A phenylalanine on a loop of beta-mammal toxin Css2, from the scorpion Centruroides suffusus, lay amid the leucines, aromatic rings and charged side chains covered by a 91-residue minibinder. All structures and changes in binding described here were computed, not measured.

Target toxin: KEGYLVSKSTGCKYECLKLGDNDYCLRECKQQYGKSSGGYCYAFACWCTHLYEQAVVWPLPNKTCN

Starting binder: MSAEELARIAIRSFERGDYRRAIRYAVRLFLRHAEELGEFLGVPPGFPSMSDEEKESARRIVERRQRSKKRAPQLYKSVRAALERYLRRLQ

Folding the sequences together gives this model.
């Protein structure tokens, strides 16, 4: 599974500025999901790859980012 | 308008200090030509085109950062660097 890293408390994406392969995004992906082999800054937001299928990614079904 | 044309307009706008125009054209490039720019800009190979929700989310992030005195210069540097990398690949 893959998707945008999401804050469960706010429903917002994790923002980033260094587009492309991104060490900050990878660290945050691994920290939140326990498993991720790719962290990318895409459209100024962190994208995680190789997640477990049960991982919850943006957008949250019941919480909208403000 | 082609991805290359949009990128060159954005770079010329940065060079003139017209940062709002530069970002407008860069965002247009990212949203219209995402697949062409994908792997180059760090999206995984085969990444699907953006949904309307994703496009709107990206526009909001950019707009918020442009309004911030602290974060706007960082946004401009990052976007310009990405455009320059893209144009170098075309040579």

Each variant carried substitutions in the incumbent, the best binder so far.

## Variant 1: position 43

The substitution p.Val43Gly removed a loop side chain that had no steady contact with the toxin. The variant scored above the starting design and became the incumbent. The glycine only grazed toxin Tyr40 and Tyr42, but binder Pro45 and Pro44 gained packing on those rings, respectively. Glycine's flexibility may have let the loop settle differently.

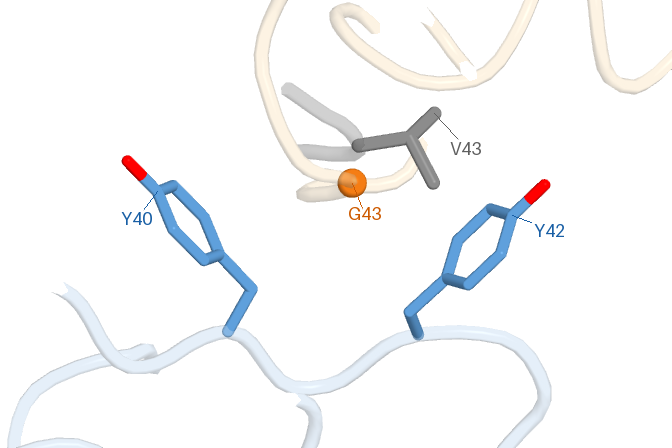
Binder p.Val43Gly, with the old residue gray and the new orange, beside toxin Tyr40 and Tyr42 in blue. The close-ups each come from a single predicted structure, whose polar contacts are dashed; the discussion ignores those that don't recur across predictions.

## Variant 2: positions 65, 71, 78

Here p.Arg65Met, p.Arg71Lys and p.Ser78Val came together. On the toxin, the first arginine had paired with Glu15, hydrogen-bonded to Cym16's backbone and contacted Leu17 and Phe44; the second had grazed Leu17, and the serine had hydrogen-bonded to Leu19's backbone.

Predicted affinity rose sharply, and all three were kept. Binder Met65 still lay against toxin Leu17 and Phe44, binder Lys71 took over the salt bridge, and binder Val78 covered toxin Leu19 and Phe44. Together they probably gave this hydrophobic patch a better match while preserving charge pairing.

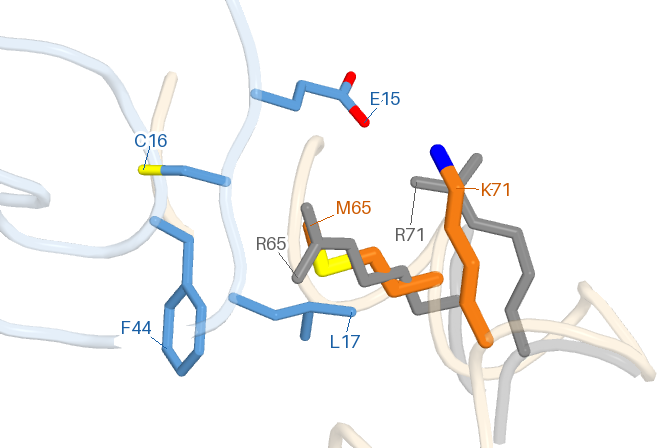
Binder p.Arg65Met and p.Arg71Lys with toxin Glu15, Cys16, Leu17 and Phe44.

## Variant 3: positions 42, 54, 61, 74

This variant combined p.Gly42Ile, p.Glu54Trp, p.Ile61Tyr and p.Gln74Ile. The glycine had skimmed toxin Leu19, Gly20 and Tyr40 through Tyr42; the glutamate had touched toxin Tyr4 and Trp58, the isoleucine Glu15, and the glutamine Leu17. It scored far below the incumbent. No reliable pose emerged, so crowding by larger side chains remained a guess.

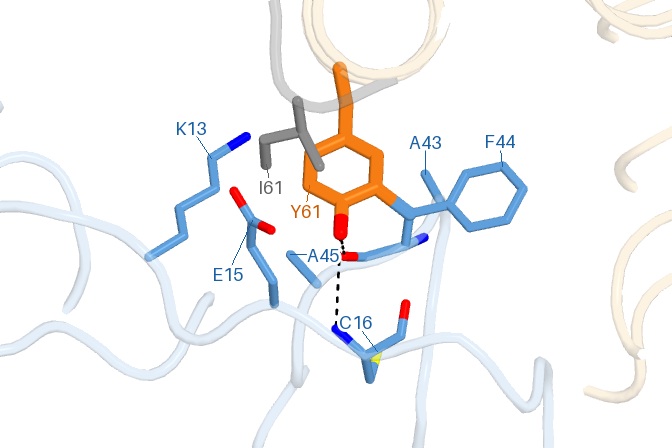
Binder p.Ile61Tyr near toxin Lys13, Glu15 and Phe44.

## Variant 4: position 53

With p.Glu53Ala, a glutamate resting on toxin Trp58 was shortened. This was predicted to be harmless, and the incumbent stayed. Alanine hardly reached the ring, suggesting that the contact mattered little.

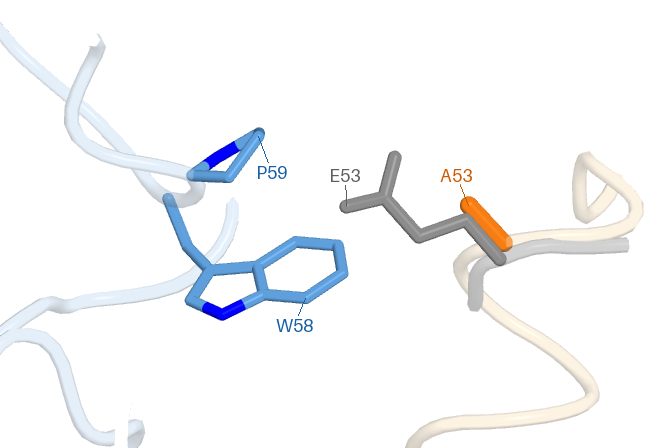
Binder p.Glu53Ala beside toxin Trp58 and Pro59.

## Variant 5: positions 41, 65, 78

The substitutions were p.Leu41Met, p.Met65Phe and p.Val78Ser. The leucine had touched toxin Tyr42 and shared a backbone hydrogen bond with toxin Ala43; the others had covered the hydrophobic patch. Predicted affinity hardly moved, and none was kept. Methionine retained the backbone bond, phenylalanine spread onto toxin Glu15 and Cys16, and serine hydrogen-bonded to toxin Leu17's backbone. These contacts may have offset the lost valine packing and binder Lys71 salt bridge.

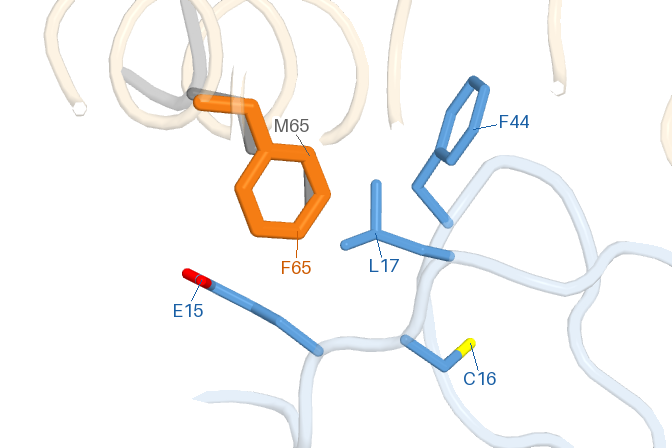
Binder p.Met65Phe with toxin Glu15, Cys16, Leu17 and Phe44.

## Variant 6: positions 40, 42, 48, 50

Next came p.Phe40Ile, p.Gly42Asn, p.Pro48Met and p.Met50Phe. The first two positions had brushed toxin Leu19; the proline had contacted toxin Tyr42 and Trp47, and the methionine toxin Tyr42 and Ala43. A much weaker binder was expected, and it could not be placed confidently. As in variant 3, binder Gly42 was lost, hinting that this close approach needed glycine.

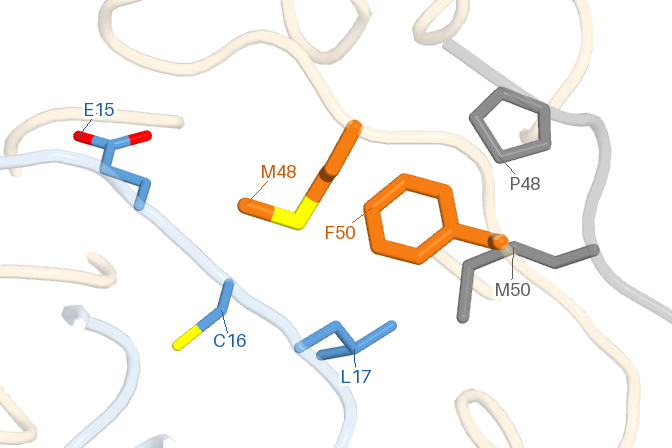
Binder p.Pro48Met and p.Met50Phe near toxin Glu15, Cys16 and Leu17, with the old binder overlaid on the new pose.

## Variant 7: positions 12, 41, 53

Here p.Arg12Glu, at a position without steady contacts, joined p.Leu41Met and p.Glu53Ala, where the old side chains had touched toxin Tyr42 and Trp58, respectively. The variant scored about level with the incumbent, which remained. Methionine added packing on toxin Ala43 and Phe44, apparently to little effect.

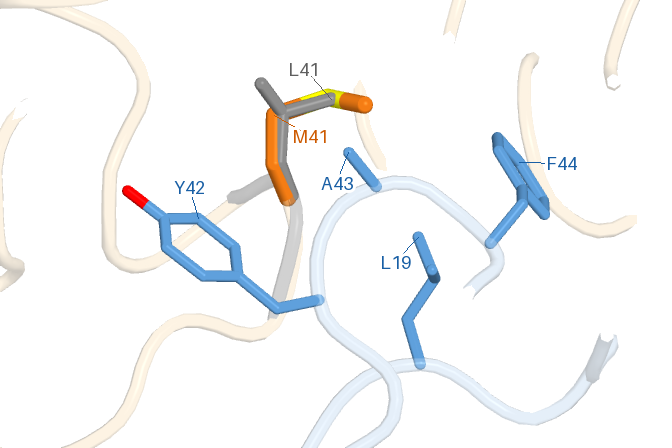
Binder p.Leu41Met with toxin Leu19, Tyr42, Ala43 and Phe44.

## Variant 8: positions 44, 53, 61, 78

This set comprised p.Pro44Met, p.Glu53Tyr, p.Ile61Lys and p.Val78Tyr. On the toxin, the proline had met Tyr40, Tyr42 and Trp47, the glutamate Trp58, the isoleucine Glu15, and the valine Leu19 and Phe44. Predicted affinity fell steeply. Binder Met44 exchanged toxin Tyr42 for Thr49, binder Tyr78 turned to toxin Leu17 and Lys18, and binder Leu41 lost its backbone bond. The interface had probably shifted, though no single substitution could be blamed.

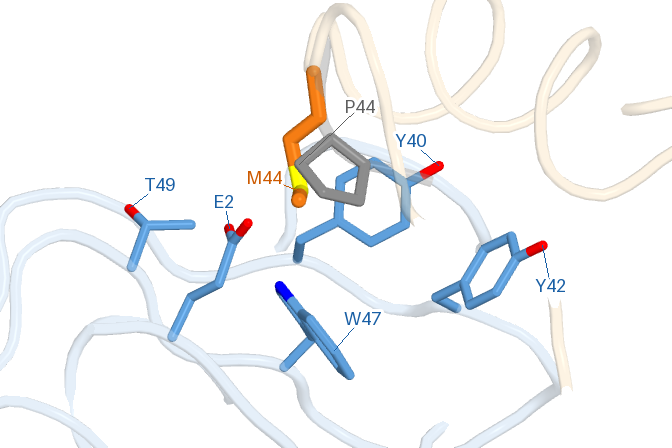
Binder p.Pro44Met with toxin Tyr40, Tyr42, Trp47 and Thr49.

## Variant 9: positions 38, 61, 78

The substitutions p.Gly38Tyr, p.Ile61Glu and p.Val78Tyr replaced residues that had grazed toxin Tyr42, touched toxin Glu15 and covered the hydrophobic patch, respectively. They were predicted to be very harmful. The new glutamate sat close to toxin Glu15, so repulsion between negative charges plausibly contributed.

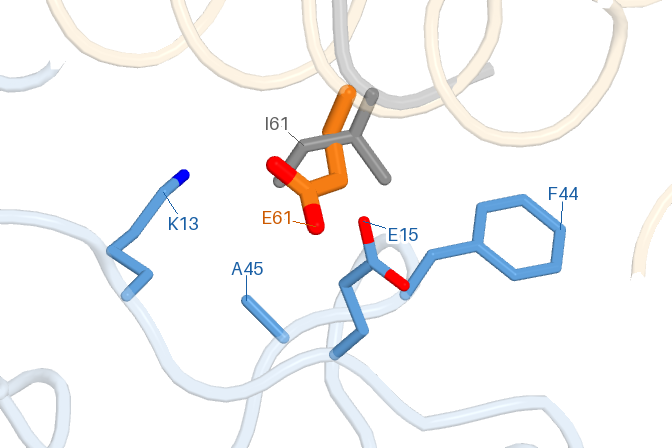
Binder p.Ile61Glu near toxin Lys13, Glu15 and Phe44.

## Variant 10: positions 48, 58, 78

This variant carried p.Pro48Arg, p.Ala58Glu and p.Val78Phe. On the toxin, the proline had contacted Tyr42 and Trp47, the alanine had skimmed Lys13 and Ala43, and the valine had covered Leu19 and Phe44. It scored below the incumbent. The glutamate gained a salt bridge to toxin Lys13, but arginine found no steady partner, phenylalanine moved to toxin Leu17 and Lys18, and binder Leu41's backbone bond disappeared. The losses apparently outweighed the new pairing.

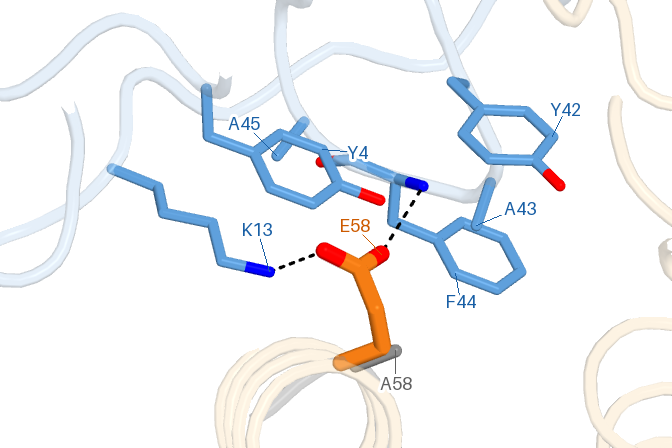
Binder p.Ala58Glu with toxin Lys13, Ala43 and Phe44.

## Variant 11: position 41

Alone, p.Leu41Met replaced the leucine against toxin Tyr42 and Ala43. Predicted affinity was essentially unchanged, and leucine stayed. Methionine reached toxin Phe44 and preserved the backbone bond, suggesting that either side chain sufficed.

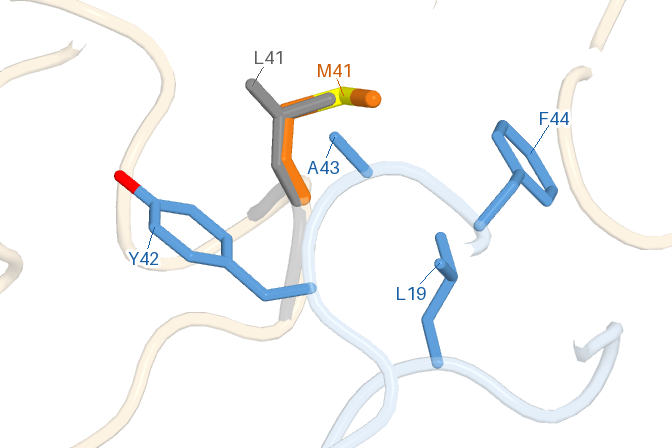
Binder p.Leu41Met beside toxin Tyr42, Ala43 and Phe44.

## Variant 12: positions 29, 48, 58, 68

Here p.Leu29Ala, p.Pro48Ser, p.Ala58Thr and p.Ser68Asp were combined. The proline had contacted toxin Tyr42 and Trp47, and the alanine had brushed toxin Lys13 and Ala43; the others had no steady partners. The variant was expected to be a stronger binder and became the incumbent. None of the new residues made a firm contact. Packing shifted elsewhere, with binder Lys71 reaching toxin Leu17, but the contacts did not clearly explain the gain.

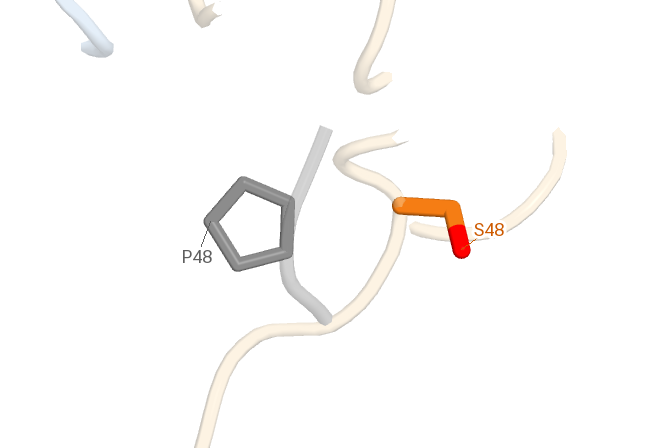
Binder p.Pro48Ser, with the old binder overlaid on the new pose and no toxin residue near enough to draw.

## Variant 13: position 61

With p.Ile61His, a polar ring replaced the isoleucine against toxin Glu15. Predicted affinity fell. Histidine touched toxin Lys13, Glu15, Phe44 and Ala45 and hydrogen-bonded to Phe44's backbone, but binder Glu54 lost its hold on toxin Tyr4. Accommodating the ring may have displaced the helix: a richer local fit can cost contacts elsewhere.

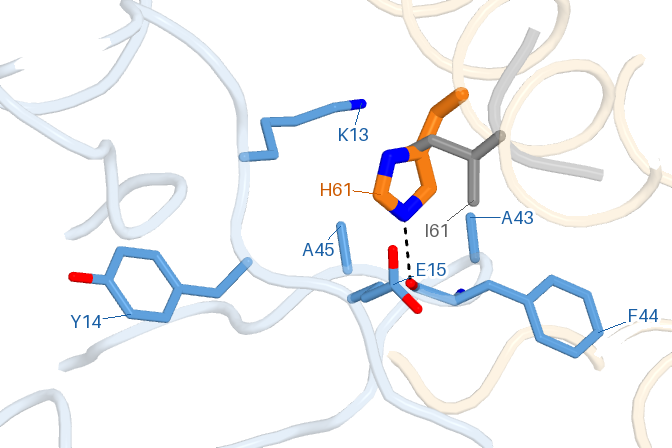
Binder p.Ile61His among toxin Lys13, Glu15, Phe44 and Ala45.

## Variant 14: positions 43, 47, 52, 58

The substitutions were p.Gly43Ala, p.Phe47Ile, p.Asp52Lys and p.Thr58Ala. The glycine and phenylalanine had grazed toxin Tyr42, the threonine toxin Lys13 and Ala43, and the aspartate had no steady contact. The set was predicted to be harmless but was not kept. Binder Ala43 and Ile47 settled on toxin Tyr42, perhaps offsetting a lost hydrogen bond to toxin Tyr4.

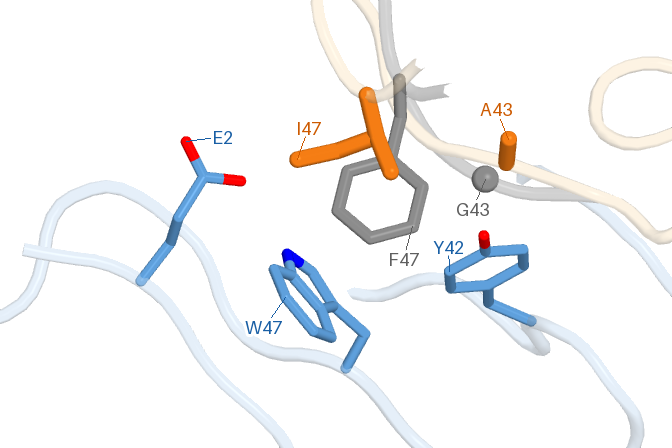
Binder p.Phe47Ile and p.Gly43Ala with toxin Glu2, Tyr42 and Trp47.

## Variant 15: positions 47, 60, 65, 78

This variant joined p.Phe47Lys, p.Arg60Phe, p.Met65Asn and p.Val78Tyr. The phenylalanine had skimmed toxin Tyr42, the arginine had lacked a steady partner, and the other two had covered the hydrophobic patch. It scored roughly alongside the incumbent, which stayed. Asparagine barely reached the toxin, tyrosine lay on toxin Leu17 and Lys18, and binder Lys71's salt bridge vanished. The new lysine's packing on toxin Tyr42 and Trp47 may have compensated.

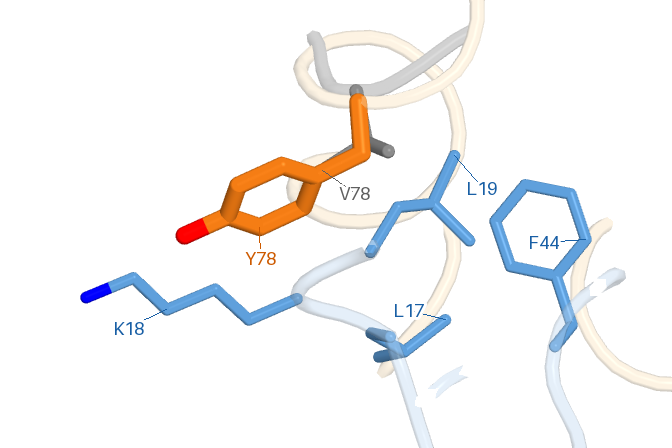
Binder p.Val78Tyr with toxin Leu17, Lys18, Leu19 and Phe44.

## Variant 16: position 49

The substitution p.Ser49Leu enlarged a loop residue without steady toxin contacts. Predicted affinity held about level, and serine stayed. Leucine merely brushed toxin Tyr42, probably burying too little surface to matter.

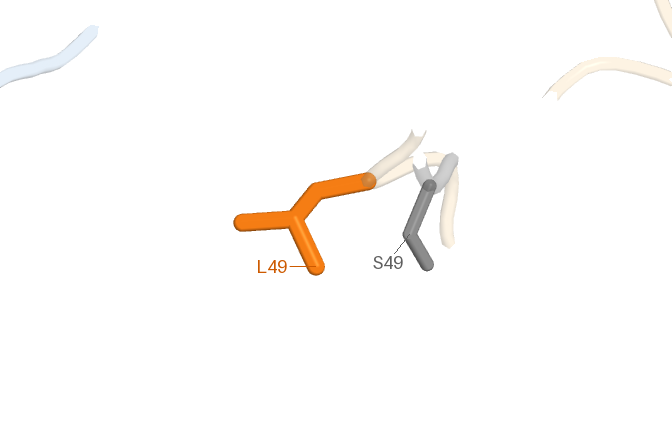
Binder p.Ser49Leu, with no toxin residue close enough to show.

## What the predictions favored

Variant 12 was the best design, scoring far above the start with a confidently modelled interface. It carried p.Leu29Ala, p.Val43Gly, p.Pro48Ser, p.Ala58Thr, p.Arg65Met, p.Ser68Asp, p.Arg71Lys and p.Ser78Val.

Final binder: MSAEELARIAIRSFERGDYRRAIRYAVRAFLRHAEELGEFLGGPPGFSSMSDEEKESTRRIVERMQRDKKKAPQLYKVVRAALERYLRRLQ

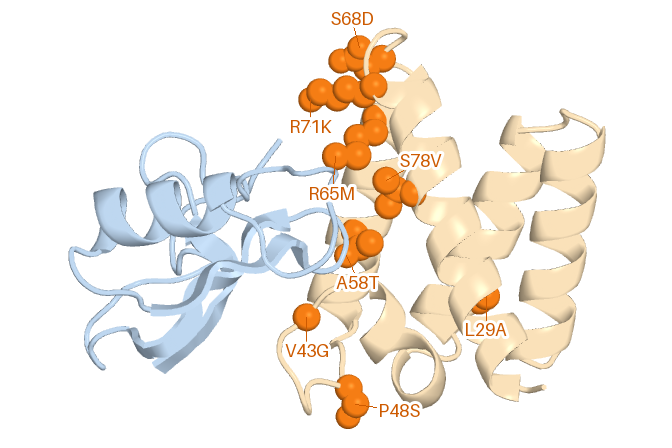
The final complex, with the toxin pale blue, the binder pale orange and substituted side chains as orange spheres.

The predictions favored hydrophobic cover for toxin Leu17, Leu19 and Phe44, supplied by binder Val62, Met65, Leu75, Val78 and Val79, with positive binder Arg64 and Lys71 beside toxin Glu15. Binder positions 65 and 78 nevertheless accepted polar or aromatic residues in some combinations.

They also favored leucine or methionine at binder position 41, backbone-bonded to toxin Ala43, followed by small loop residues and binder Pro44 against toxin Tyr40 and Trp47. Polar binder Glu54 and Ser57 supplied hydrogen bonds to toxin Tyr4 and Lys13.

The clearest thing to avoid was replacing binder Ile61: every such variant scored lower, although only histidine was tested alone. Enlarging binder Gly42, placing negative charge beside toxin Glu15 and losing the backbone bond to toxin Ala43 also accompanied weaker predicted binding, always among other changes.